The surface that the binder covered, on an AMP-binding enzyme from Actinomycetes, was a patch of helices, loops and a stretch of strand. It presented leucine, phenylalanine and proline side chains among several acidic and a few basic ones.

Target sequence: MNIYPQEIEDVLTLHPEVYDVAVIGVPDPEMGEQVKAVVQTPDGVEGSPELAAELLEFVRERIARYKAPRSVDFTDQLPRSATGKLVKGELRARYTEPATA

Starting design, a helical minibinder of 78 residues: SREEFRRRVRQFLEKVRFVVAHSAEYSRRRRRRFVRPMFRRLAELERSLSEDDRASRRKLEEARRLLEEFRRRIEAEQ

Predicted starting complex, target first:
């Protein structure tokens, strides 16, 4: 599966209720991996299913549909280093589910 | 990290231009909520600006001018 993190991030960052965003591949039981946008909203803006749907449509209006993320989740803070780089391992760990013994 | 900073400055100016150009599509309440976070982000970028990065300085100056105008329009709404 091809993913387009920077292209999706560039579009989402235009939205006024997106303070910061990271696009990653996360495990998916059916497809092996899915593309997810993890959005940090501004102070005073709470993430919601309605906002997630709005952001998905916002992307789909501006890039080819097959490039759009499958889902949007919200976080209070993205894990970035002092230089501003995303710590992808930490972010992906939030979406790795423990194996059932 | 200078390329990352310049990219963030460019993205921020693009966001400000987009929000201002499409402001009528948002409710008055939503518009008022955008202002403070965008000014906070602007201030963060301004504090990180290197004095020898004239292109980024010009972009941040434009972003500030646009945000200040946007805020004035919102505050004039009753």
């Amino acid at each position: 599966m091809n993913i387009y993190p920077q292209e999706i991030e560039d579009v989402l960052t235009l939205h006024p209720e997106v303070y910061d965003v990271a696009v990653i591949g996360v495990p998916d039981p059916e497809m092996g991996e899915q593309v997810k946008a993890v959005v940090q909203t501004p102070d005073g803006v709470e993430g919601s299913p309605e906002l997630a749907a709005e952001l998905l449509e916002f992307v789909r209006e501006r890039i080819a549909r097959y490039k759009a993320p499958r889902s949007v989740d919200f976080t209070d803070q993205l894990p970035r280093s002092a230089t501003g780089k995303l710590v992808k391992g930490e972010l992906r760990a939030r979406y790795t589910e423990p194996a059932t013994a | 990290s200078r390329e990352e900073f310049r990219r963030r400055v460019r993205q921020f100016l693009e966001k400000v231009r987009f929000v201002v150009a499409h402001s009528a599509e948002y409710s008055r309440r939503r518009r008022r909520r955008f202002v403070r976070p965008m000014f906070r982000r602007l201030a963060e970028l301004e504090r990180s600006l290197s004095e020898d990065d004239r292109a980024s300085r010009r972009k941040l100056e434009e972003a500030r001018r646009l945000l200040e105008e946007f805020r004035r329009r919102i505050e004039a709404e009753q």

All structures and effects on binding were computed, and none was measured. Each step made substitutions in the working design, the best binder so far, and was compared with it. Throughout, substituted residues are the binder's, and the partners they touched are the target's.

The first step was Gln11Asn/Tyr26Ile. Gln11, in the first helix, had hydrogen-bonded to Asp10, and Tyr26, in the loop after it, had rested on Pro16. For this variant, predicted binding strength shrank sharply. No reliable pose emerged, so the loss could not be traced to particular contacts.

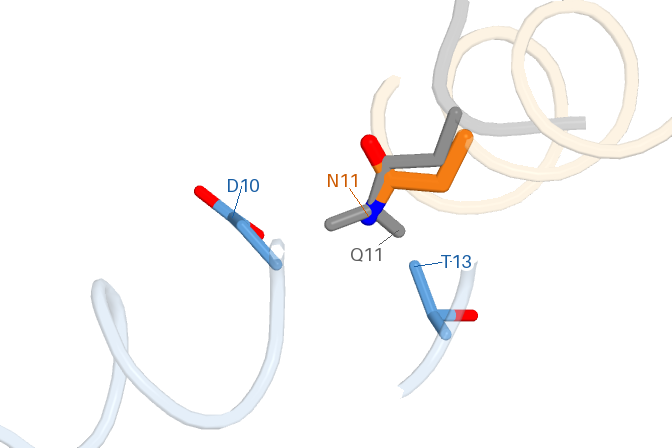
Gln11Asn beside target Asp10 and Thr13, with the old side chain gray, the new one orange and target residues blue. Dashes in these pictures mark polar contacts in a single prediction; a bond that most other predictions lack is treated as absent in the text.

Glu4Lys/Arg40Ile changed a first-helix glutamate that grazed Thr83 and Gly84, and a second-helix arginine paired with Asp43. It rendered the binder less sticky in the model. Neither new side chain held a contact, and the lost salt bridge may have contributed.

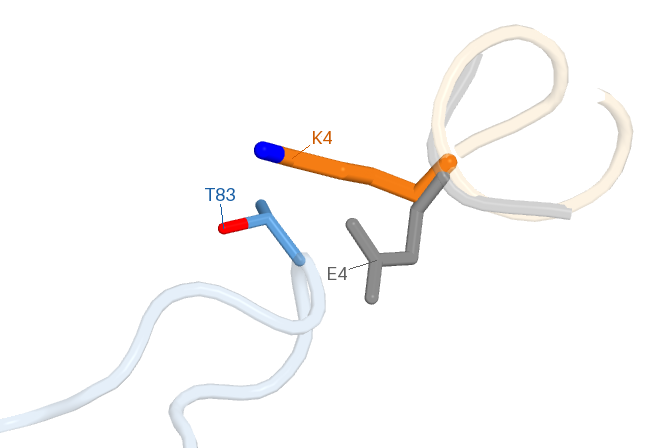
Glu4Lys near target Thr83, with the old binder laid onto the new pose.

In Phe18Leu/Arg33Thr, the first-helix ring had lain against Leu14 and Phe58, while the second-helix arginine just reached Val45. Binding dropped, per the model. Leu18 kept Leu14 but lost Phe58, and Thr33 only skimmed the loop around Gly44. Leucine was probably too small to span both hydrophobic partners.

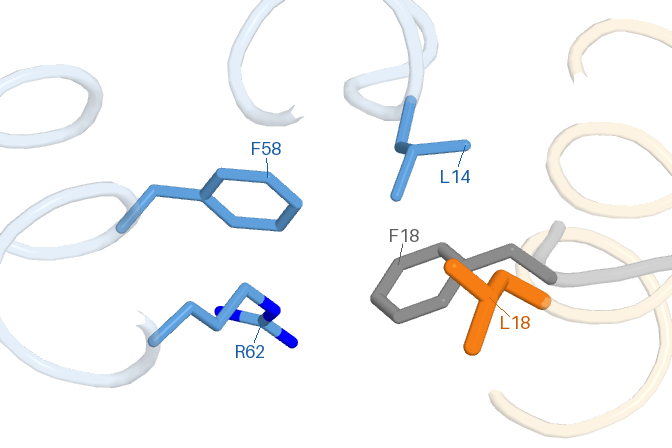
Phe18Leu with target Leu14, Phe58 and Arg62.

Phe34Ile/Arg41Val altered the second helix, where Phe34 had covered Pro16 and Glu17 and Arg41 had leaned on Tyr19. The prediction classed it as affinity-reducing. Val41 still met Tyr19, but Ile34 reached only Pro16, which the binder's Val19 no longer touched. A broad ring seemed to cover this loop better.

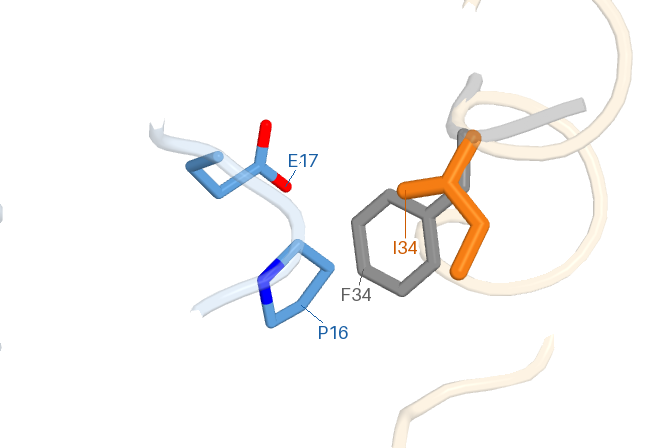
Phe34Ile with target Pro16 and Glu17.

Glu4Tyr/Phe34Trp replaced the glutamate at the fringe of Thr83 and Gly84 and the ring over Pro16 and Glu17. Predicted binding was far better than that of the starting design, and this became the working design. Tyr4 settled on Gly84, whose lack of a side chain lets a ring approach the backbone. Trp34 kept both partners and added a hydrogen bond to Glu17, which phenylalanine's side chain cannot donate. Either substitution could have driven the gain.

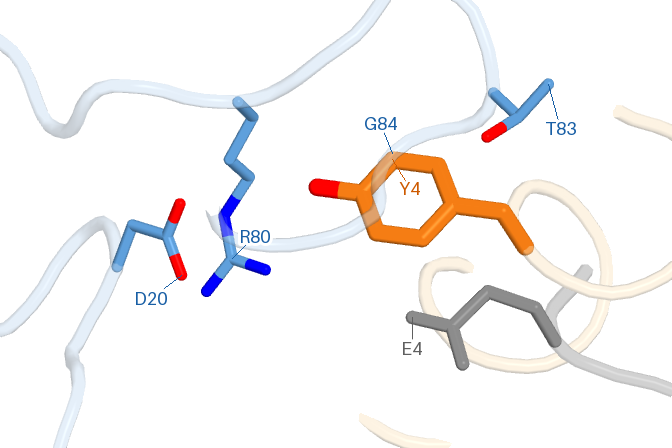
Glu4Tyr with target Asp20, Arg80, Thr83 and Gly84.

Next came Lys15Met/Trp34Tyr. Lys15, in the first helix, had hydrogen-bonded to the backbone of Thr13, His15 and Val18 while lying across Leu14 and Pro16, and Trp34 had held Pro16 and Glu17. Computed binding strength persisted, and the pair was not adopted. Met15 kept only the packing, while Tyr34 hydrogen-bonded to His15 and Glu54, perhaps offsetting the lost bonds.

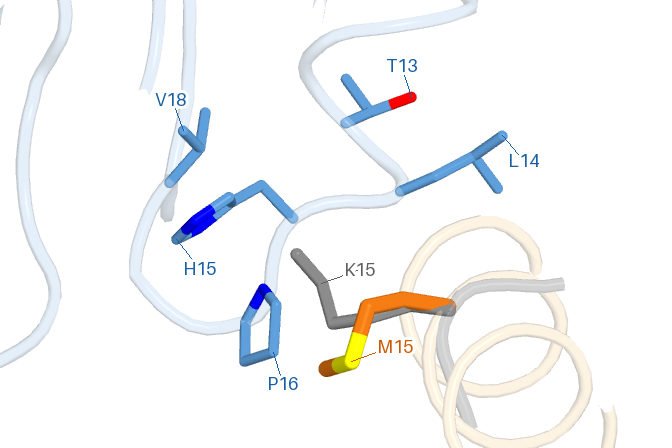
Lys15Met with target Thr13, Leu14, His15, Pro16 and Val18.

Gln11Tyr/Glu44Met replaced a glutamine now resting on Thr13 and a second-helix glutamate that brushed Tyr19. It left the binder less sticky, by prediction. Tyr11 hydrogen-bonded to Gln6 and Asp10, and Met44 remained marginal, so the contacts did not explain the decline.

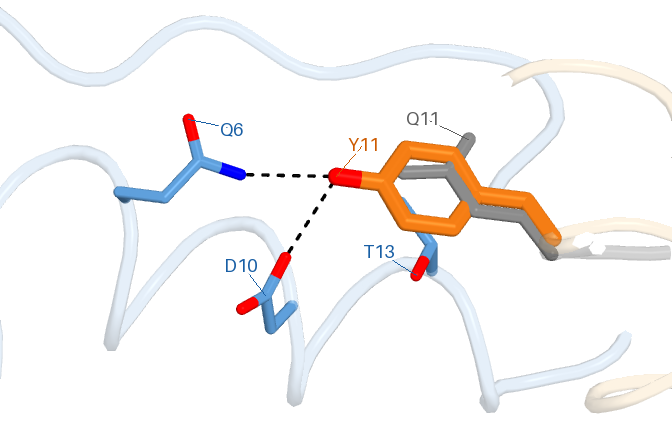
Gln11Tyr with target Gln6, Asp10 and Thr13.

Ser1His/Tyr4Gln changed the binder's amino end, where Ser1 had bonded to the backbone of Thr83 and Tyr4 had covered Gly84. Modelled binding fell. Both new residues made only glancing contact, suggesting that the hold on this target loop had been useful.

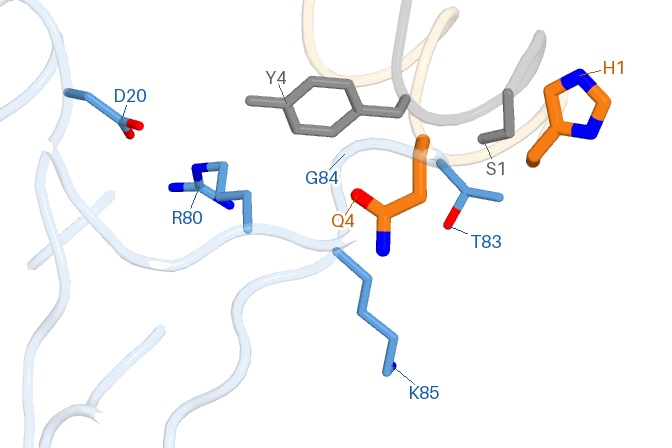
Tyr4Gln and Ser1His with target Asp20, Arg80, Thr83, Gly84 and Lys85.

Glu14Asn/Lys15Arg exchanged a glutamate that skimmed Leu14 and the neighboring lysine bonded to the target's backbone. It was predicted to be affinity-neutral and was not kept. Asn14 stayed peripheral, and Arg15 retained the bonds to Thr13 and Val18, so one long, positive donor apparently stood in for another.

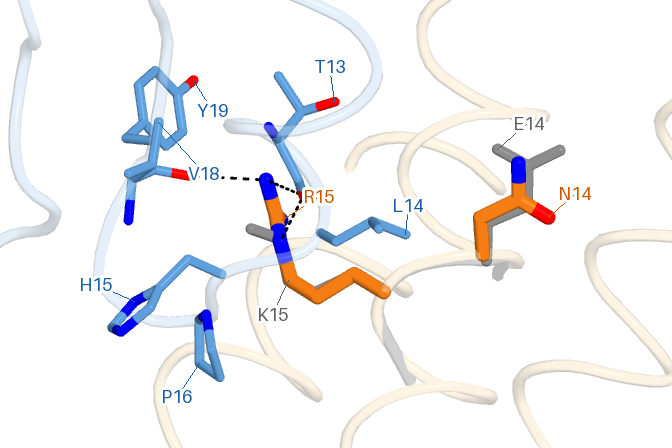
Lys15Arg and Glu14Asn with target Thr13 through Pro16, Val18 and Tyr19.

Ser1Tyr/Phe18Ile replaced the serine bonded to Thr83 and the ring set against Leu14, Phe58 and Arg62. Predicted binding was far worse than that of the working design. Tyr1 found no lasting partner, Ile18 scarcely reached Leu14, and the binder's Tyr4 left Gly84. Uncovering the hydrophobic patch was a likely cost, though both sites suffered.

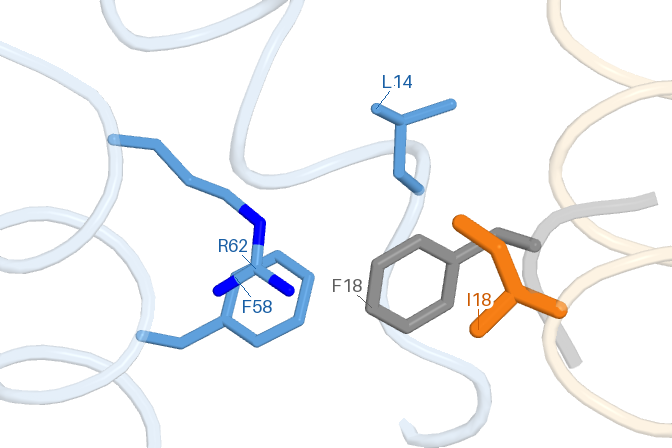
Phe18Ile with target Leu14, Phe58 and Arg62.

In Arg8Ser/Glu44Phe, the first-helix arginine had paired with Asp20 and bonded to the backbone of Tyr19, a residue that Glu44 only grazed. Expected binding strength held, and the working design stayed. Neither replacement engaged the target, but the binder's Gln11 and Arg40 regained Asp10 and Asp43 respectively, possibly compensating.

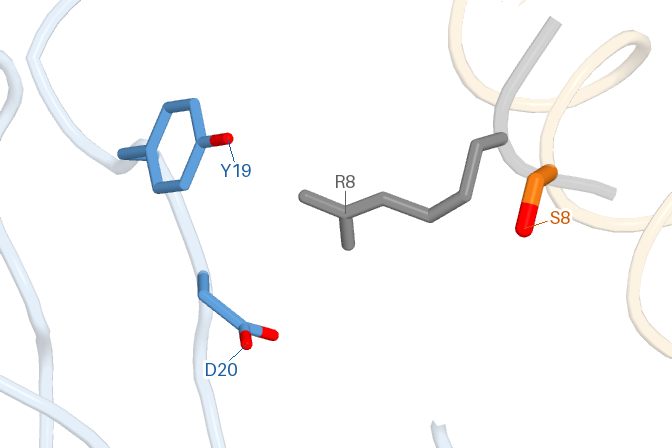
Arg8Ser with target Tyr19 and Asp20.

Glu14Ala/Met38Ile changed the glutamate at the edge of Leu14 and a second-helix methionine with no stable partner. It rendered the binder stickier in the model and was carried forward. Neither new residue gained a contact, but the binder's Tyr4 now hydrogen-bonded to Arg80 and the Gly84 backbone, and its Arg7 lay against Gln6. The benefit may have been indirect, perhaps through alanine's preference for helices or a shift in packing.

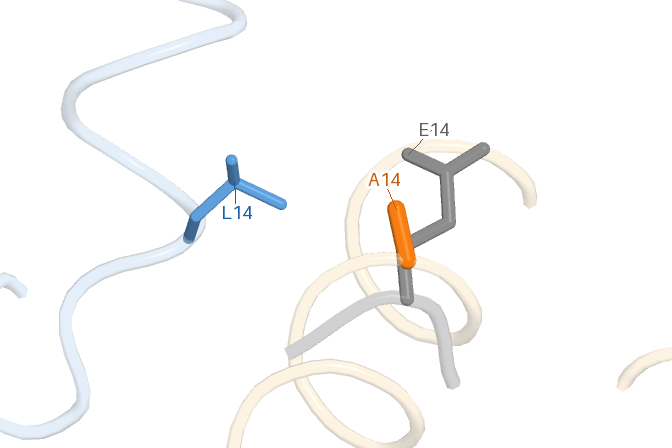
Glu14Ala with target Leu14.

Gln11Tyr/Trp34Tyr replaced a glutamine then bonded to Asp10 and the tryptophan on Pro16 and Glu17. Binding dropped steeply, per the model. Tyr11 bonded to Gln6 and Asp10 while the binder's Arg7 lost both, and Tyr34 kept only Pro16. Tyr11 had now appeared in two losing pairs and may have fitted poorly, although the lost hold of position 34 on Glu17 could also have counted.

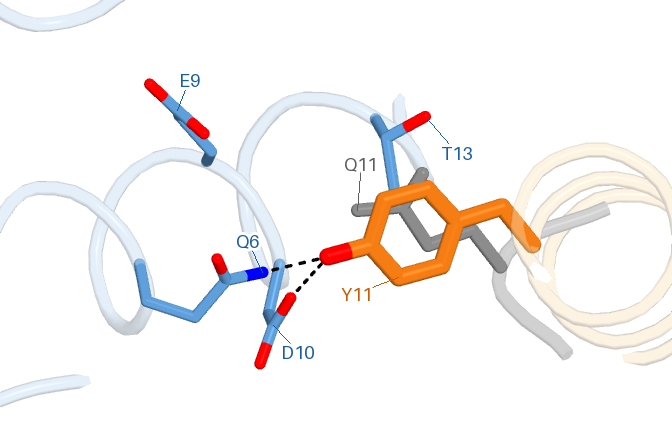
Gln11Tyr with target Gln6, Glu9, Asp10 and Thr13.

Arg7Ser/Ala14Trp lay in the first helix, where Arg7 had touched Gln6 and formed salt bridges with Glu9 and Asp10, and Ala14 had brushed Leu14. The prediction classed it as strongly affinity-reducing. Ser7 reached nothing, and Trp14 gained nothing for its bulk. Lost charge pairing was a plausible cause, though it was not isolated.

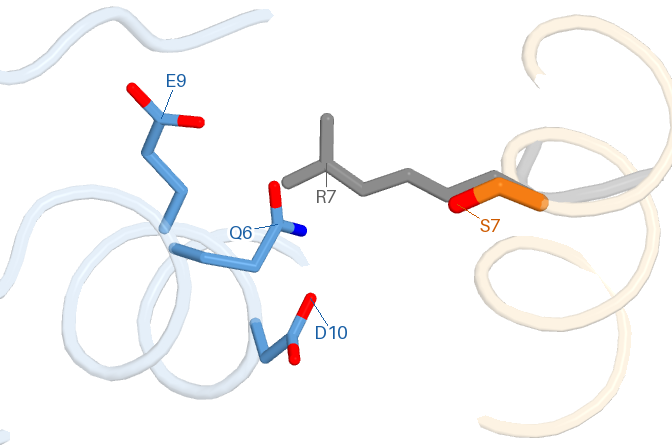
Arg7Ser with target Gln6, Glu9 and Asp10.

Phe18Leu/Arg41Leu replaced the ring then touching Leu14, Pro16 and Phe58 and the arginine lying on Tyr19. Computed binding was far poorer than that of the working design. The binder could not be placed with confidence, but the result agreed with earlier losses on removing Phe18.

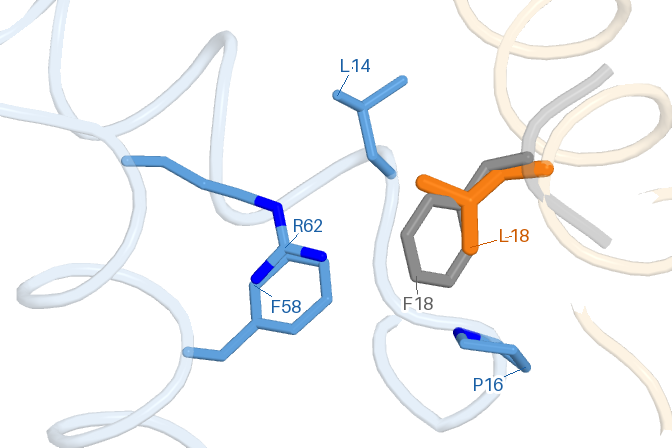
Phe18Leu with target Leu14, Pro16, Phe58 and Arg62.

Phe18Arg/Pro37Gly changed the same ring and a second-helix proline resting on Pro42. Predicted binding strength shrank greatly. Arg18 kept only Leu14 and brought its positive charge near the target's Arg62, while Gly37 lost contact and the binder's Trp34 let go of Glu17. Repulsion and lost packing probably combined.

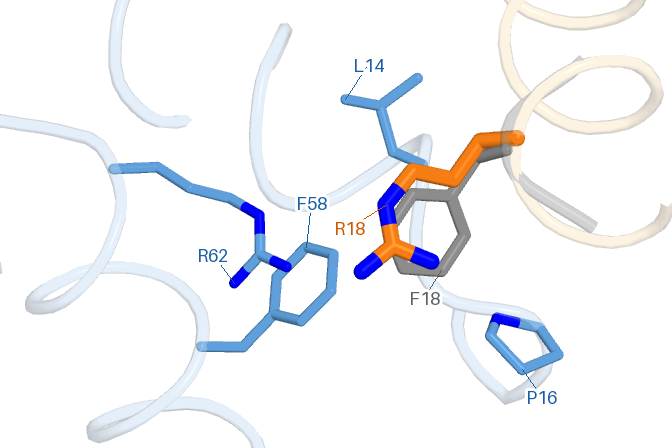
Phe18Arg with target Leu14, Pro16, Phe58 and Arg62.

Glu25Lys/Pro37Ile altered a loop glutamate without a regular partner and, again, the proline on Pro42. It made the binder stickier, by prediction, and became the working design. Lys25 formed a salt bridge with Glu61, and Ile37 reached Val45 as well as Pro42. Matching the charge, widening the hydrophobic contact and removing a proline from a helix could each have helped.

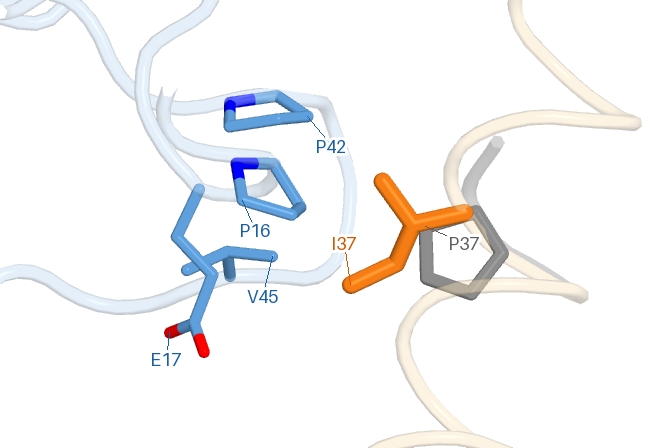
Pro37Ile with target Pro16, Glu17, Pro42 and Val45, the old binder laid onto the new pose.

Lys15Met/Arg30Asn replaced the backbone-bonding lysine and a second-helix arginine that bridged Glu17 and Glu54. Modelled binding fell sharply. Met15 lay on Leu14 and Pro16, Asn30 had no partner, and the binder's Trp34 lost Glu17. Since Met15 had been tolerated before, suspicion fell on losing Arg30, although that earlier variant also carried Tyr34.

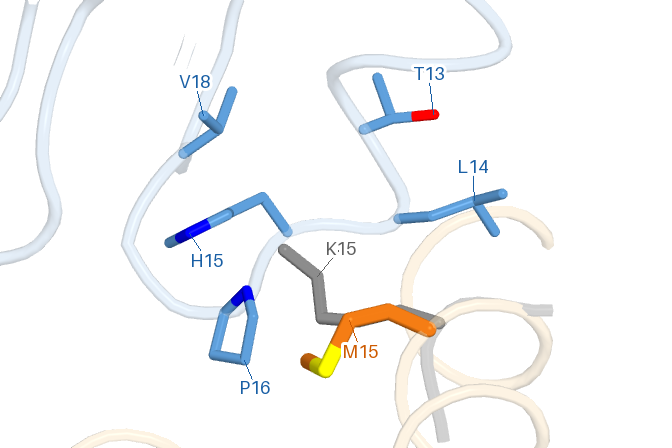
Lys15Met with target Thr13 through Pro16 and Val18.

Lys15Val/Trp34Tyr changed the lysine bonded to Thr13, His15 and Val18 and the tryptophan bonded to Glu17. Expected binding was far worse than that of the working design. Val15 touched Leu14 and Pro16 without the backbone bonds, Tyr34 bonded to Glu54 instead, and the binder's Arg30 lost its bridge to Glu17. Short, branched valine perhaps suited this helical site less well than methionine had alongside Tyr34.

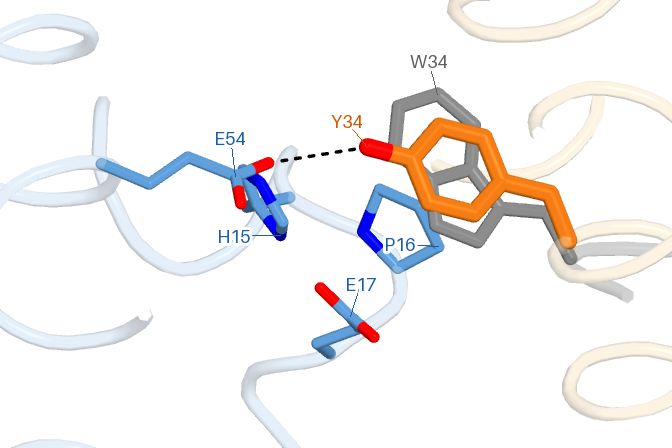
Trp34Tyr with target His15, Pro16, Glu17 and Glu54.

The best design overall carried Glu4Tyr/Glu14Ala/Glu25Lys/Phe34Trp/Pro37Ile/Met38Ile. It was predicted to bind far better than the start, through a confidently modelled interface.

Final sequence: SREYFRRRVRQFLAKVRFVVAHSAKYSRRRRRRWVRIIFRRLAELERSLSEDDRASRRKLEEARRLLEEFRRRIEAEQ

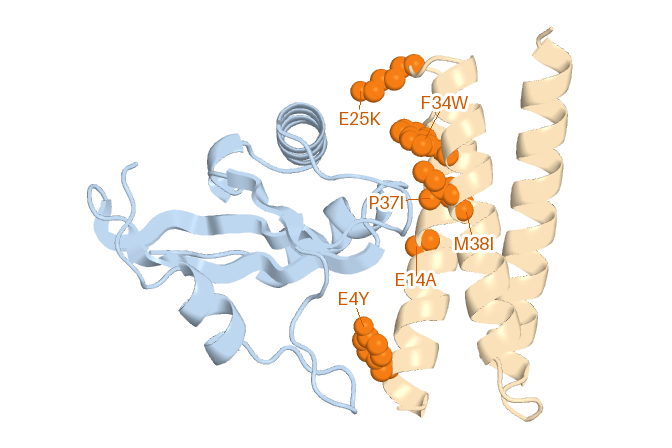
The whole final complex, with the target pale blue, the binder pale orange and side chains that differ from the start as orange spheres.

For this target, the predictions favored aromatic side chains at three binder positions: phenylalanine at 18 over the target's Leu14 and Phe58, tryptophan at 34 over Pro16 and Glu17, and tyrosine at 4 against Arg80 and Gly84. They favored a long side chain at 15, with lysine or arginine able to bond to the target's backbone. The best design also had alanine at 14, and isoleucines at 37 and 38 against the target's Pro42 and Pro16 respectively. Around this core, positive residues suited the acidic surface, notably the binder's Arg30 and Lys25, and possibly Arg7, although it was absent from the final interface.

The predictions disfavored aliphatic or charged replacements for the binder's Phe18, tyrosine at 11, and short side chains at 7, 15 or 30, whereas positions 8 and 44 tolerated a joint change. Because the substitutions always came in pairs, each of these preferences remained an inference.